Q: The target is a DUF4251 domain-containing protein from Daejeonella sp.: MKILKNSFRICLLMLFAILSQSLQAQTRAQKKQAEIKKLIESKNYVFIAESANPLSGSSIRLTSIYFLKINKDSLDSHLPYFGVAFRAPMGTTESPLSFFSTDFNYSMKESKKGTFQVKIRINKPEDPDLMMLSVSNSGYATLTVNSMDRQTISFYGEIVSADFLKKQ

The starting design is an 86-residue minibinder: QSPPRRYSYHYFYVKADAPLEEIQNAAVQALQEMGGGFNLTPSSKEPNENGEYVFDVFIAGSLDDFLRRLRRHLEARGIRYEIRRA

Co-folded model of the target and the binder:
């Protein structure tokens, strides 16, 4: 009887500790998801690229600061290109994915699991012409860049506050 | 970690006992080793009069370094080749 009483008490304490830890983790996850949703809906955030995934060749770890900045009505892209093109970029010394635009369409869709799909159609410049963000509920994201003149490339990275670039 | 450099355009010619896609794949591998951005364009789908494919490459690095790496990748694939720069 004493051993069974003590074993029951230990099991109850362990169950309570497990339940308490699960509730804390769920609250932090919900806070993070709400934070990410707020950034995406505000159209005021930065995607920081951590790796590039070209259609041809291997994935490339990025060691410099590369980003896509969305600031309400502007896009400021500073991204490298790695891949095969259908037409050579002429008359420039910069990456074809380095550009600024104030002429684009932005739409977003939230999934049932709290992920976001962002579609950016760029009207000027006309290349690249489409960028799509797939954003997890924890803020990790994949950016896919479609271009008329070159193979599609994607980037893996994360969504951060626009203030991140000021600290750099 | 090389500092960012200006991108520059280069033409080069490859005659090889391999299809264009395989030459292109070897070139992509060589370019990826350089650690900078690049834009590789096969300028022709058919060989020229000398049996050469023409490529444009837009790189933030040395053409000499790229071609040295390309030769090594073609050799590792067992491809016989001649490379001519513009």
């Amino acid at each position: 009887m004493k051993i069974l009483k003590n074993s029951f008490r230990i099991c109850l304490l362990m169950l309570f500790a497990i339940l308490s830890q699960s509730l804390q983790a769920q609250t932090r996850a919900q806070k993070k998801q709400a934070e990410i949703k707020k950034l995406i809906e505000s159209k005021n955030y930065v995607f920081i690229a951590e790796s590039a995934n070209p259609l041809s060749g291997s994935s490339i770890r990025l060691t410099s600061i590369y980003f896509l900045k969305i600031n309400k009505d502007s896009l400021d892209s500073h991204l490298p290109y790695f891949g095969v093109a259908f037409r050579a970029p002429m008359g420039t010394t910069e990456s074809p994915l380095s550009f600024f635009s104030t002429d684009f369409n932005y739409s977003m869709k939230e999934s049932k699991k709290g992920t976001f799909q962002v579609k950016i159609r760029i009207n000027k410049p006309e290349d690249p012409d489409l960028m799509m963000l797939s954003v997890s509920n924890s803020g990790y994201a994949t950016l896919t860049v479609n271009s008329m003149d070159r193979q599609t490339i994607s980037f893996y990275g994360e969504i951060v506050s626009a203030d991140f670039l000021k600290k750099q | 970690q090389s500092p960012p450099r200006r991108y520059s355009y280069h033409y080069f010619y490859v005659k090889a006992d391999a299809p264009l896609e395989e030459i292109q794949n070897a070139a992509v591998q060589a370019l990826q080793e350089m650690g900078g951005g690049f834009n590789l364009t096969p300028s022709s789908k058919e060989p020229n009069e000398n049996g050469e494919y023409v490529f444009d490459v837009f790189i933030a690095g040395s053409l000499d370094d790229f071609l040295r790496r390309l030769r090594r990748h073609l050799e590792a694939r067992g491809i016989r080749y001649e490379i001519r720069r513009a």

Where do they meet?

A: The binder's second strand runs along the target, with F38 making backbone hydrogen bonds to target Y81 and G83, and L40 to target G83 and A85. Binder Y7, Y9, T41, D56 and F58 meet the target loop spanning R87 to E94. On the binder's first helix, Q24 touches target V84, while V28 and Q32 reach the target's S56–I60 stretch. All structures and binding outcomes here are computed from models, not measured.

Q: Each round modifies the incumbent, the best design so far. After V28N+F58K, does binding go down?

A: Yes, it is predicted to fall sharply, and no reliable pose emerges. Binder V28 lay against target S56, and F58 against target P89, T92, T93 and E94. Both nonpolar side chains become polar, which may spoil that packing, but their effects cannot be separated.

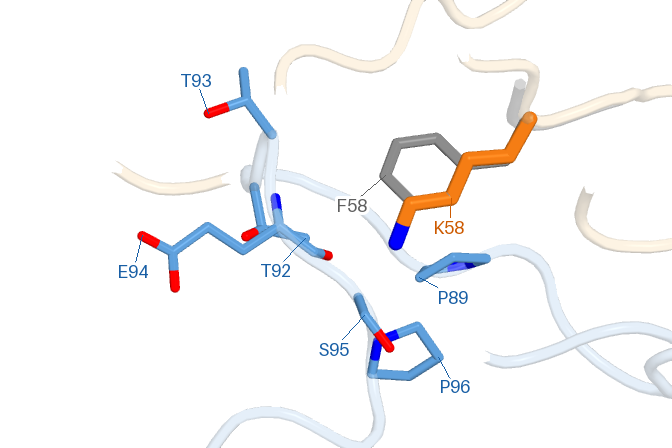
F58K, overlaid on the earlier pose near target P89 and T92–P96, with the old side chain gray, the new one orange and target residues blue. Only one of the repeated predictions is pictured each time, with dashes for its possible hydrogen bonds; only those that persist from model to model count as bonds in the text.

Q: Rate F38M+L40W+F58M as positive, negative or null for affinity.

A: Strongly negative, most likely; the model cannot place this binder with confidence. The rings of binder F38, against target F82 and G83, and of F58 give way to flexible methionines, while L40 gains bulk in the paired strand. Staying hydrophobic is apparently not enough.

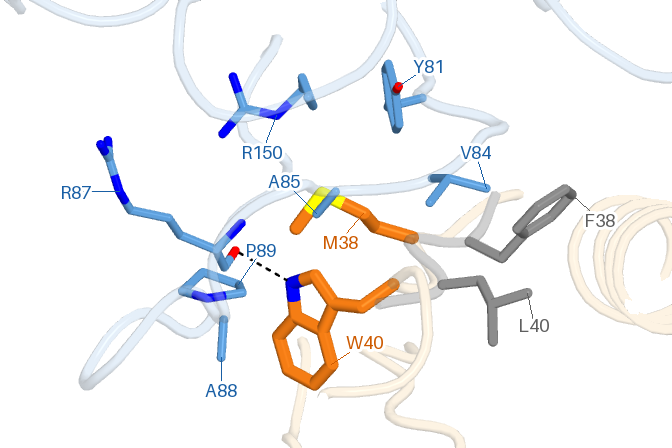
F38M+L40W near target Y81, V84, A85 and R87.

Q: Were the binder to carry Q24E+F38R, how would it fare against the incumbent?

A: Likely far worse, with no dependable pose. The substitutions put charges where binder Q24 met target V84 and F38 met target F82, both nonpolar partners that probably offer a charge little.

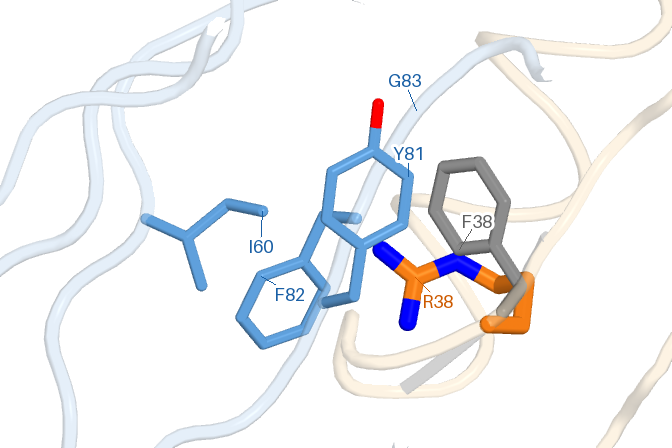
F38R, overlaid on the earlier pose near target I60 and Y81–G83.

Q: Does T41Q compromise recognition of the target?

A: Yes, severely, by prediction. Binder T41 rested against target R87, and with glutamine the pose becomes uncertain. Threonine is short, branched and well suited to strands, so a longer, floppier side chain may fit poorly here.

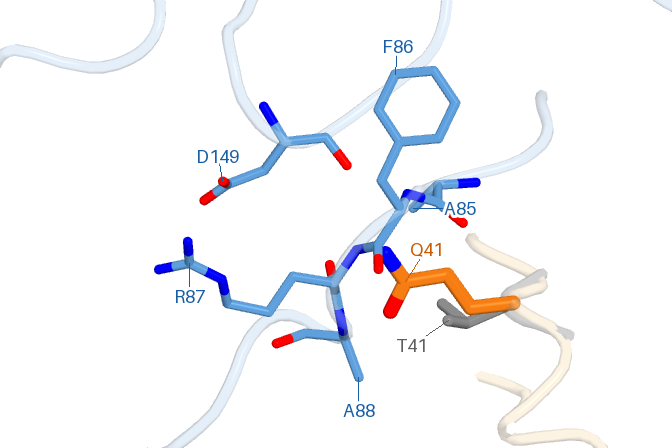
T41Q, overlaid on the earlier pose near target A85–A88 and D149.

Q: Does binding drop after Y7T+G36F?

A: Yes, predicted binding drops. Binder Y7 paired backbones with target T93 and lay against T93 and E94. Threonine retains a hydrogen bond to that backbone but loses the packing. Binder F36 only grazes target F82, as glycine did, and N39 loses its hydrogen bond to target R150. Either loss could matter.

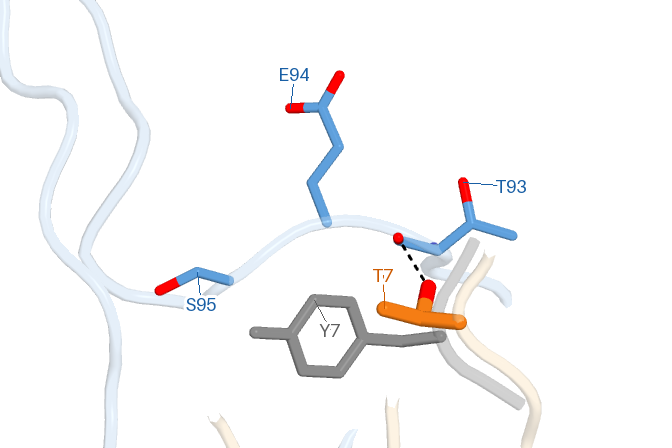
Y7T beside target T93, E94 and S95.

Q: Is N39Q positive, negative or null for affinity?

A: Positive, most likely, and it becomes the incumbent. Binder N39 touched target Y81 and P89 and hydrogen-bonded to R150. Glutamine keeps the Y81 and R150 contacts, trades P89 for A85, and adds a hydrogen bond to the backbone of target R87. One extra methylene seems to give the same amide a more useful reach.

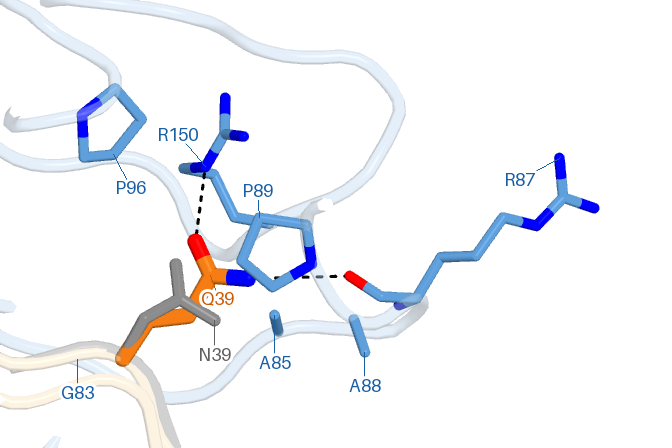
N39Q among target A85, R87, P89 and R150.

Q: How would a binder with R6L+F38L compare?

A: Likely far worse than the incumbent, and without a trustworthy pose. Binder R6 only brushed target T93, whereas F38 sat in the paired strand. Losing its flat ring is the more plausible cause, though this round does not isolate it.

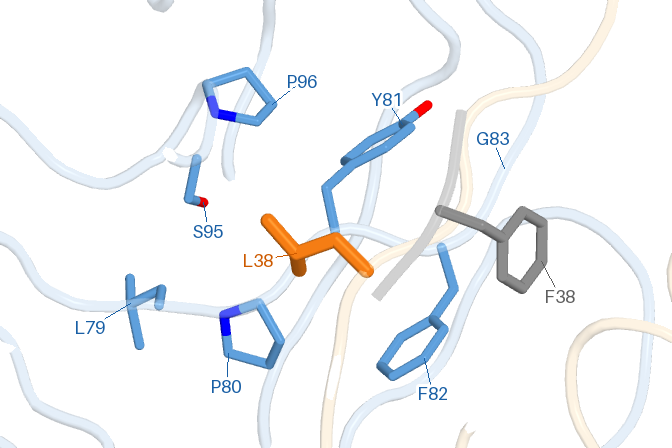
F38L near target Y81, F82 and G83.

Q: Does R5P+R6K+Y7W compromise recognition?

A: No, predicted recognition is about the same, so the incumbent stays. Binder W7 keeps tyrosine's backbone bond to target T93 and its packing on T93–S95, adding Y81 and P96. Binder P5 and K6 make only glancing contacts. Elsewhere, binder F58 gains target P96, while Q32 loses target G57 and moves its hydrogen bond from the backbone of S58 to that of S56. The wider contact brings no evident net gain.

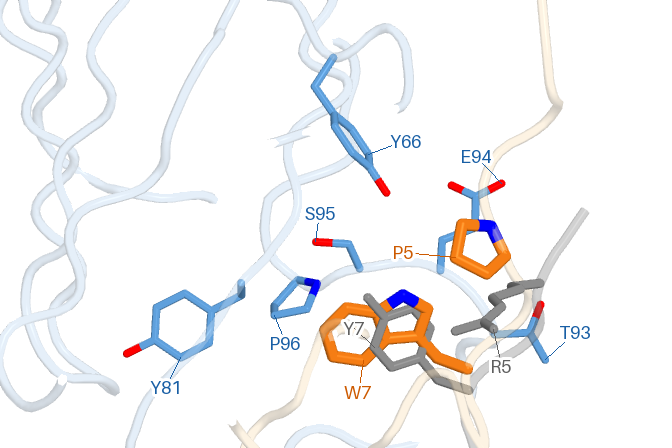
Y7W and R5P near target Y66, Y81 and T93–P96.

Q: After Q39W+F58I, does binding go down?

A: Yes, steeply in the prediction, with no convincing pose. Tryptophan lacks the amide through which binder Q39 bonded to target R87 and R150, and isoleucine offers the target's P89–E94 loop less surface than F58 did. Either could be responsible.

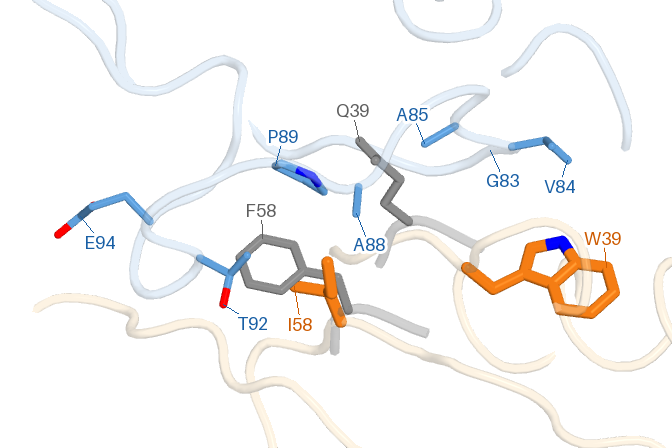
Q39W+F58I near target A85, P89, T92 and E94.

Q: How do you rate F38E+Q39W for affinity?

A: Strongly negative, most likely, and the pose is unresolved. A carboxylate replaces the binder ring beside target F82, and Q39's amide goes too, disturbing nonpolar and polar contacts together.

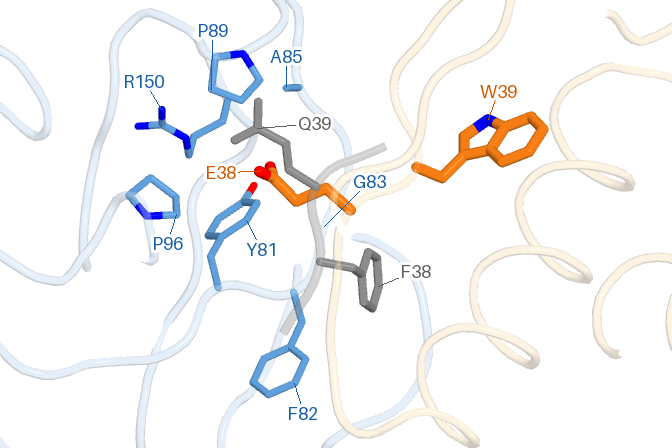
F38E+Q39W, overlaid on the earlier pose near target Y81–G83 and R150.

Q: Were the binder to carry R5P+F38Y+R85E, how would it fare?

A: Likely on par with the incumbent, which stays. Binder Y38 reproduces phenylalanine's backbone bonds and its packing on target F82 and G83, suggesting room for a hydroxyl. Binder P5 newly touches target Y66, and position 85 still has no steady contact. Binder Q32 gains a hydrogen bond to the backbone of target S56, while T41 loses a contact with target A88.

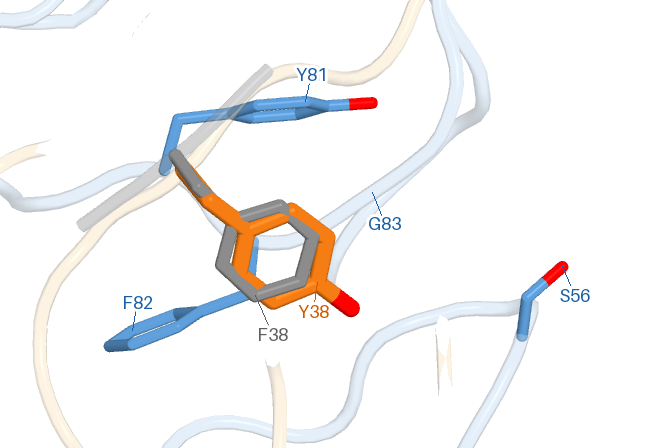
F38Y near target S56 and Y81–G83.

Q: Does G36Q+F38I+L40N compromise recognition?

A: Yes, badly, according to the model, which settles on no clear pose. Binder G36 hardly met target F82, but F38 and L40 supplied the backbone pairing with target Y81, G83 and A85. Changing their side chains may unsettle that strand.

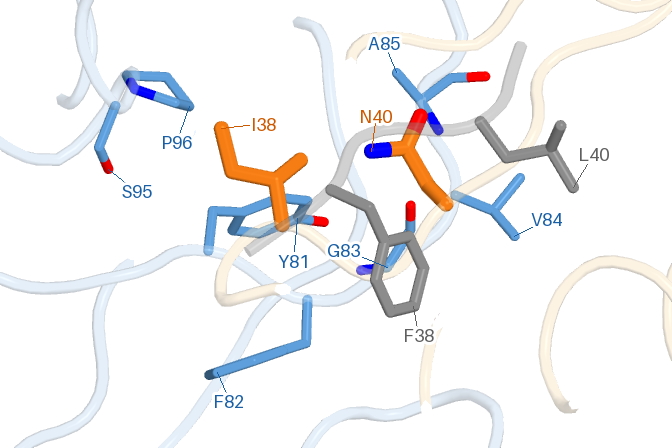
F38I+L40N, overlaid on the earlier pose near target Y81–A85.

Q: With F38I alone, does binding go down?

A: Yes, the predicted fall is large, and the pose is again unreliable. Isoleucine is hydrophobic and favors strands, yet cannot stand in for binder F38. Shape probably matters: a flat ring can lie close over target G83, which has no side chain.

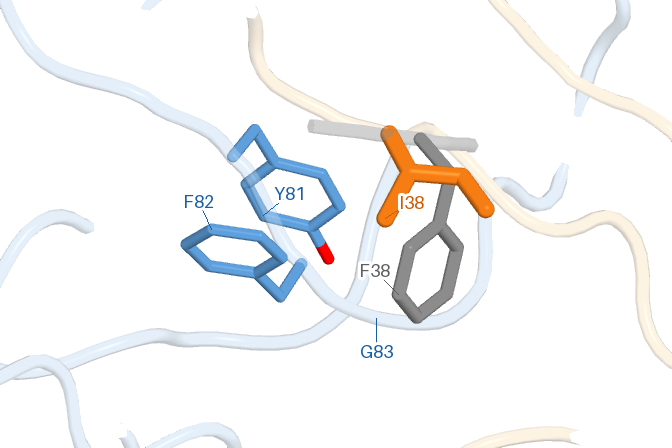
F38I beside target Y81, F82 and G83.

Q: Rate F38Q for affinity.

A: Strongly negative, most likely, with no credible pose. Glutamine has the backbone groups to pair with target Y81 and G83, so the problem is presumably the missing ring against target F82 and G83.

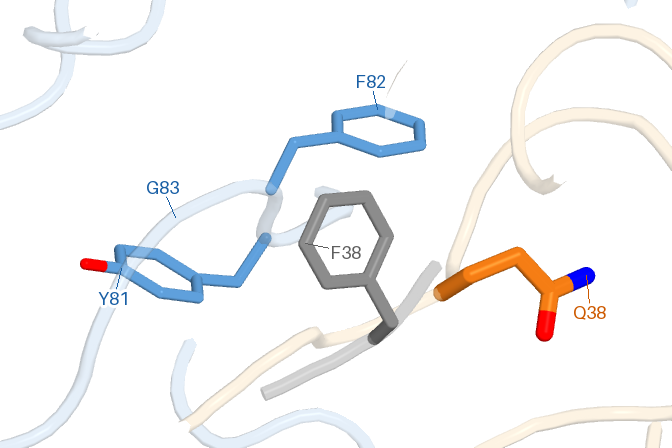
F38Q beside target Y81, F82 and G83.

Q: How would a binder carrying Y7W+F38Y fare against the incumbent?

A: Likely better, and both substitutions carry forward. Binder W7 again extends its packing to target Y81 and P96, Y38 preserves the strand contacts, and Q32 shifts its hydrogen bond from target S58 to S56. Each substitution appeared earlier, with different companions, in a round that came out level. The contacts do not explain why this pairing does better, and neither earns sole credit.

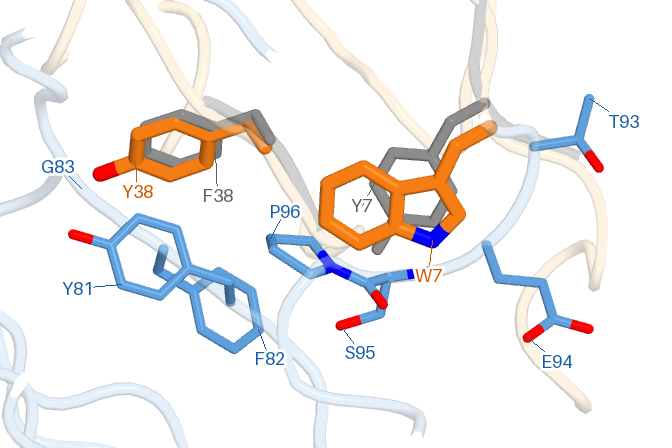
Y7W+F38Y near target Y81–G83 and T93–P96.

Q: Does S2P+D56N+A60P compromise recognition?

A: No, predicted recognition improves, making this the incumbent. Binder N56 touches target A88 as aspartate did, and positions 2 and 60 have no steady target contact before or after. Binder T41 gains target A85, W7 loses target Y81, and Q32's hydrogen bond returns to target S58. The prolines may stiffen binder loops, or removing the charge may help, but the contacts leave the cause open.

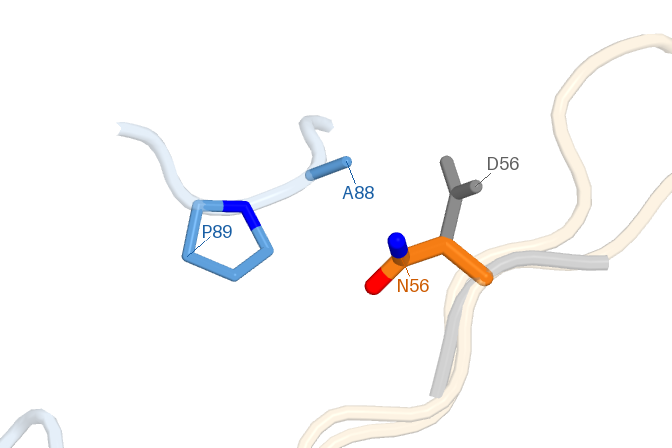
D56N beside target A88 and P89.

Q: After Y9F+L40V, does binding go down?

A: Yes, a large drop is predicted, with no secure pose. Binder Y9, now against target P89, loses its hydroxyl, and L40, paired with target G83 and A85, gets shorter. Both changes look conservative, and which one matters is unclear.

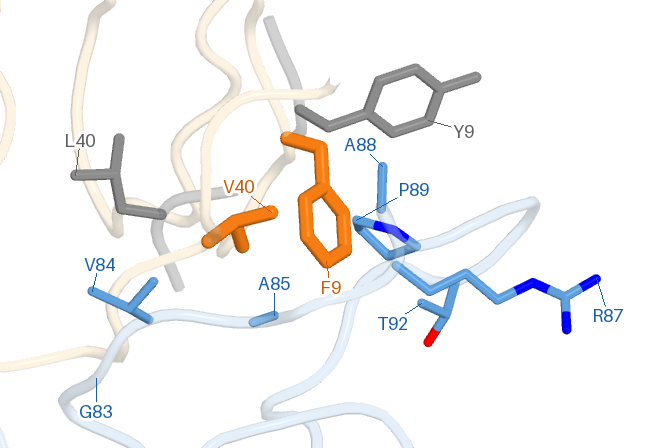
Y9F+L40V, overlaid on the earlier pose near target G83–A85 and P89.

Q: Is Y9R+Y38Q positive, negative or null for affinity?

A: Strongly negative, most likely; the binder's placement is uncertain. It loses the rings against target P89 and against target F82 and G83. Glutamine at binder position 38 already fared poorly alone, so little can be concluded about Y9R.

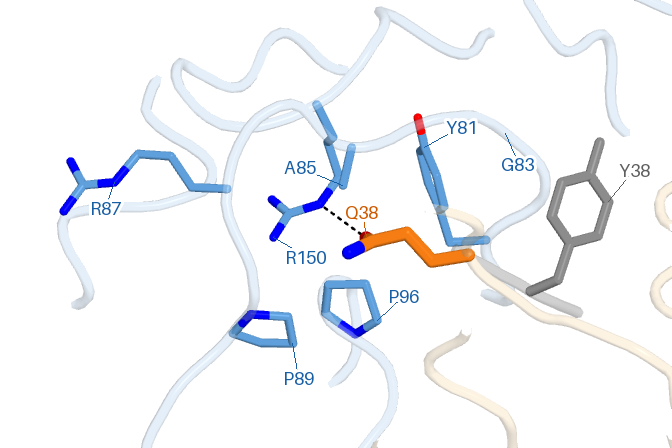
Y38Q near target Y81, G83, A85 and P89.

Q: Which design is best overall?

A: The one carrying S2P+Y7W+F38Y+N39Q+D56N+A60P, predicted to bind far better than the start, with a confidently modelled interface: QPPPRRWSYHYFYVKADAPLEEIQNAAVQALQEMGGGYQLTPSSKEPNENGEYVFNVFIPGSLDDFLRRLRRHLEARGIRYEIRRA

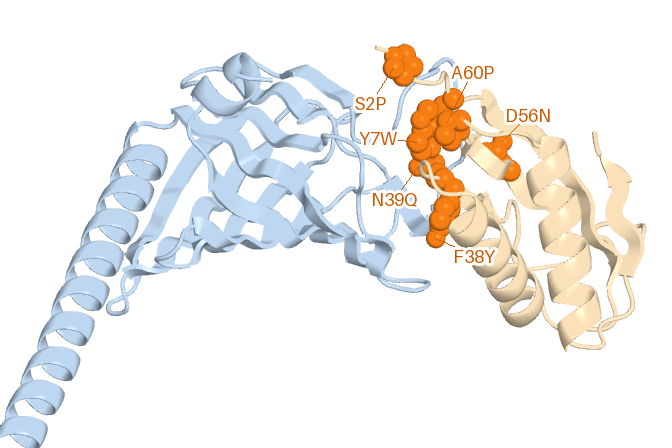
The final complex, with the target pale blue, the binder pale orange and side chains that differ from the start as orange spheres.

Q: What does this target want from a binder?

A: The predictions favor a strand that pairs with target Y81, G83 and A85 through binder positions 38 and 40. Position 38 wants phenylalanine or tyrosine; every nonaromatic replacement fares far worse. Position 39 favors glutamine, whose amide reaches target R150, although its bond to the R87 backbone is absent from the final model. Position 41 prefers threonine to glutamine.

Along the target's P89–P96 loop, they favor a large aromatic at binder position 7, with its backbone bonded to target T93. Binder Y9, L40 and F58, and Q24 and V28 on the helix, are best retained, though they were only ever changed alongside other residues. Binder Q32 supplies a hydrogen bond to the target's S56–S58 loop, and N56 with P2 and P60 is favored as a set.

The predictions argue against removing interface rings, putting charges against nonpolar target residues, or crowding positions 39 to 41 with bulkier side chains beyond Q39.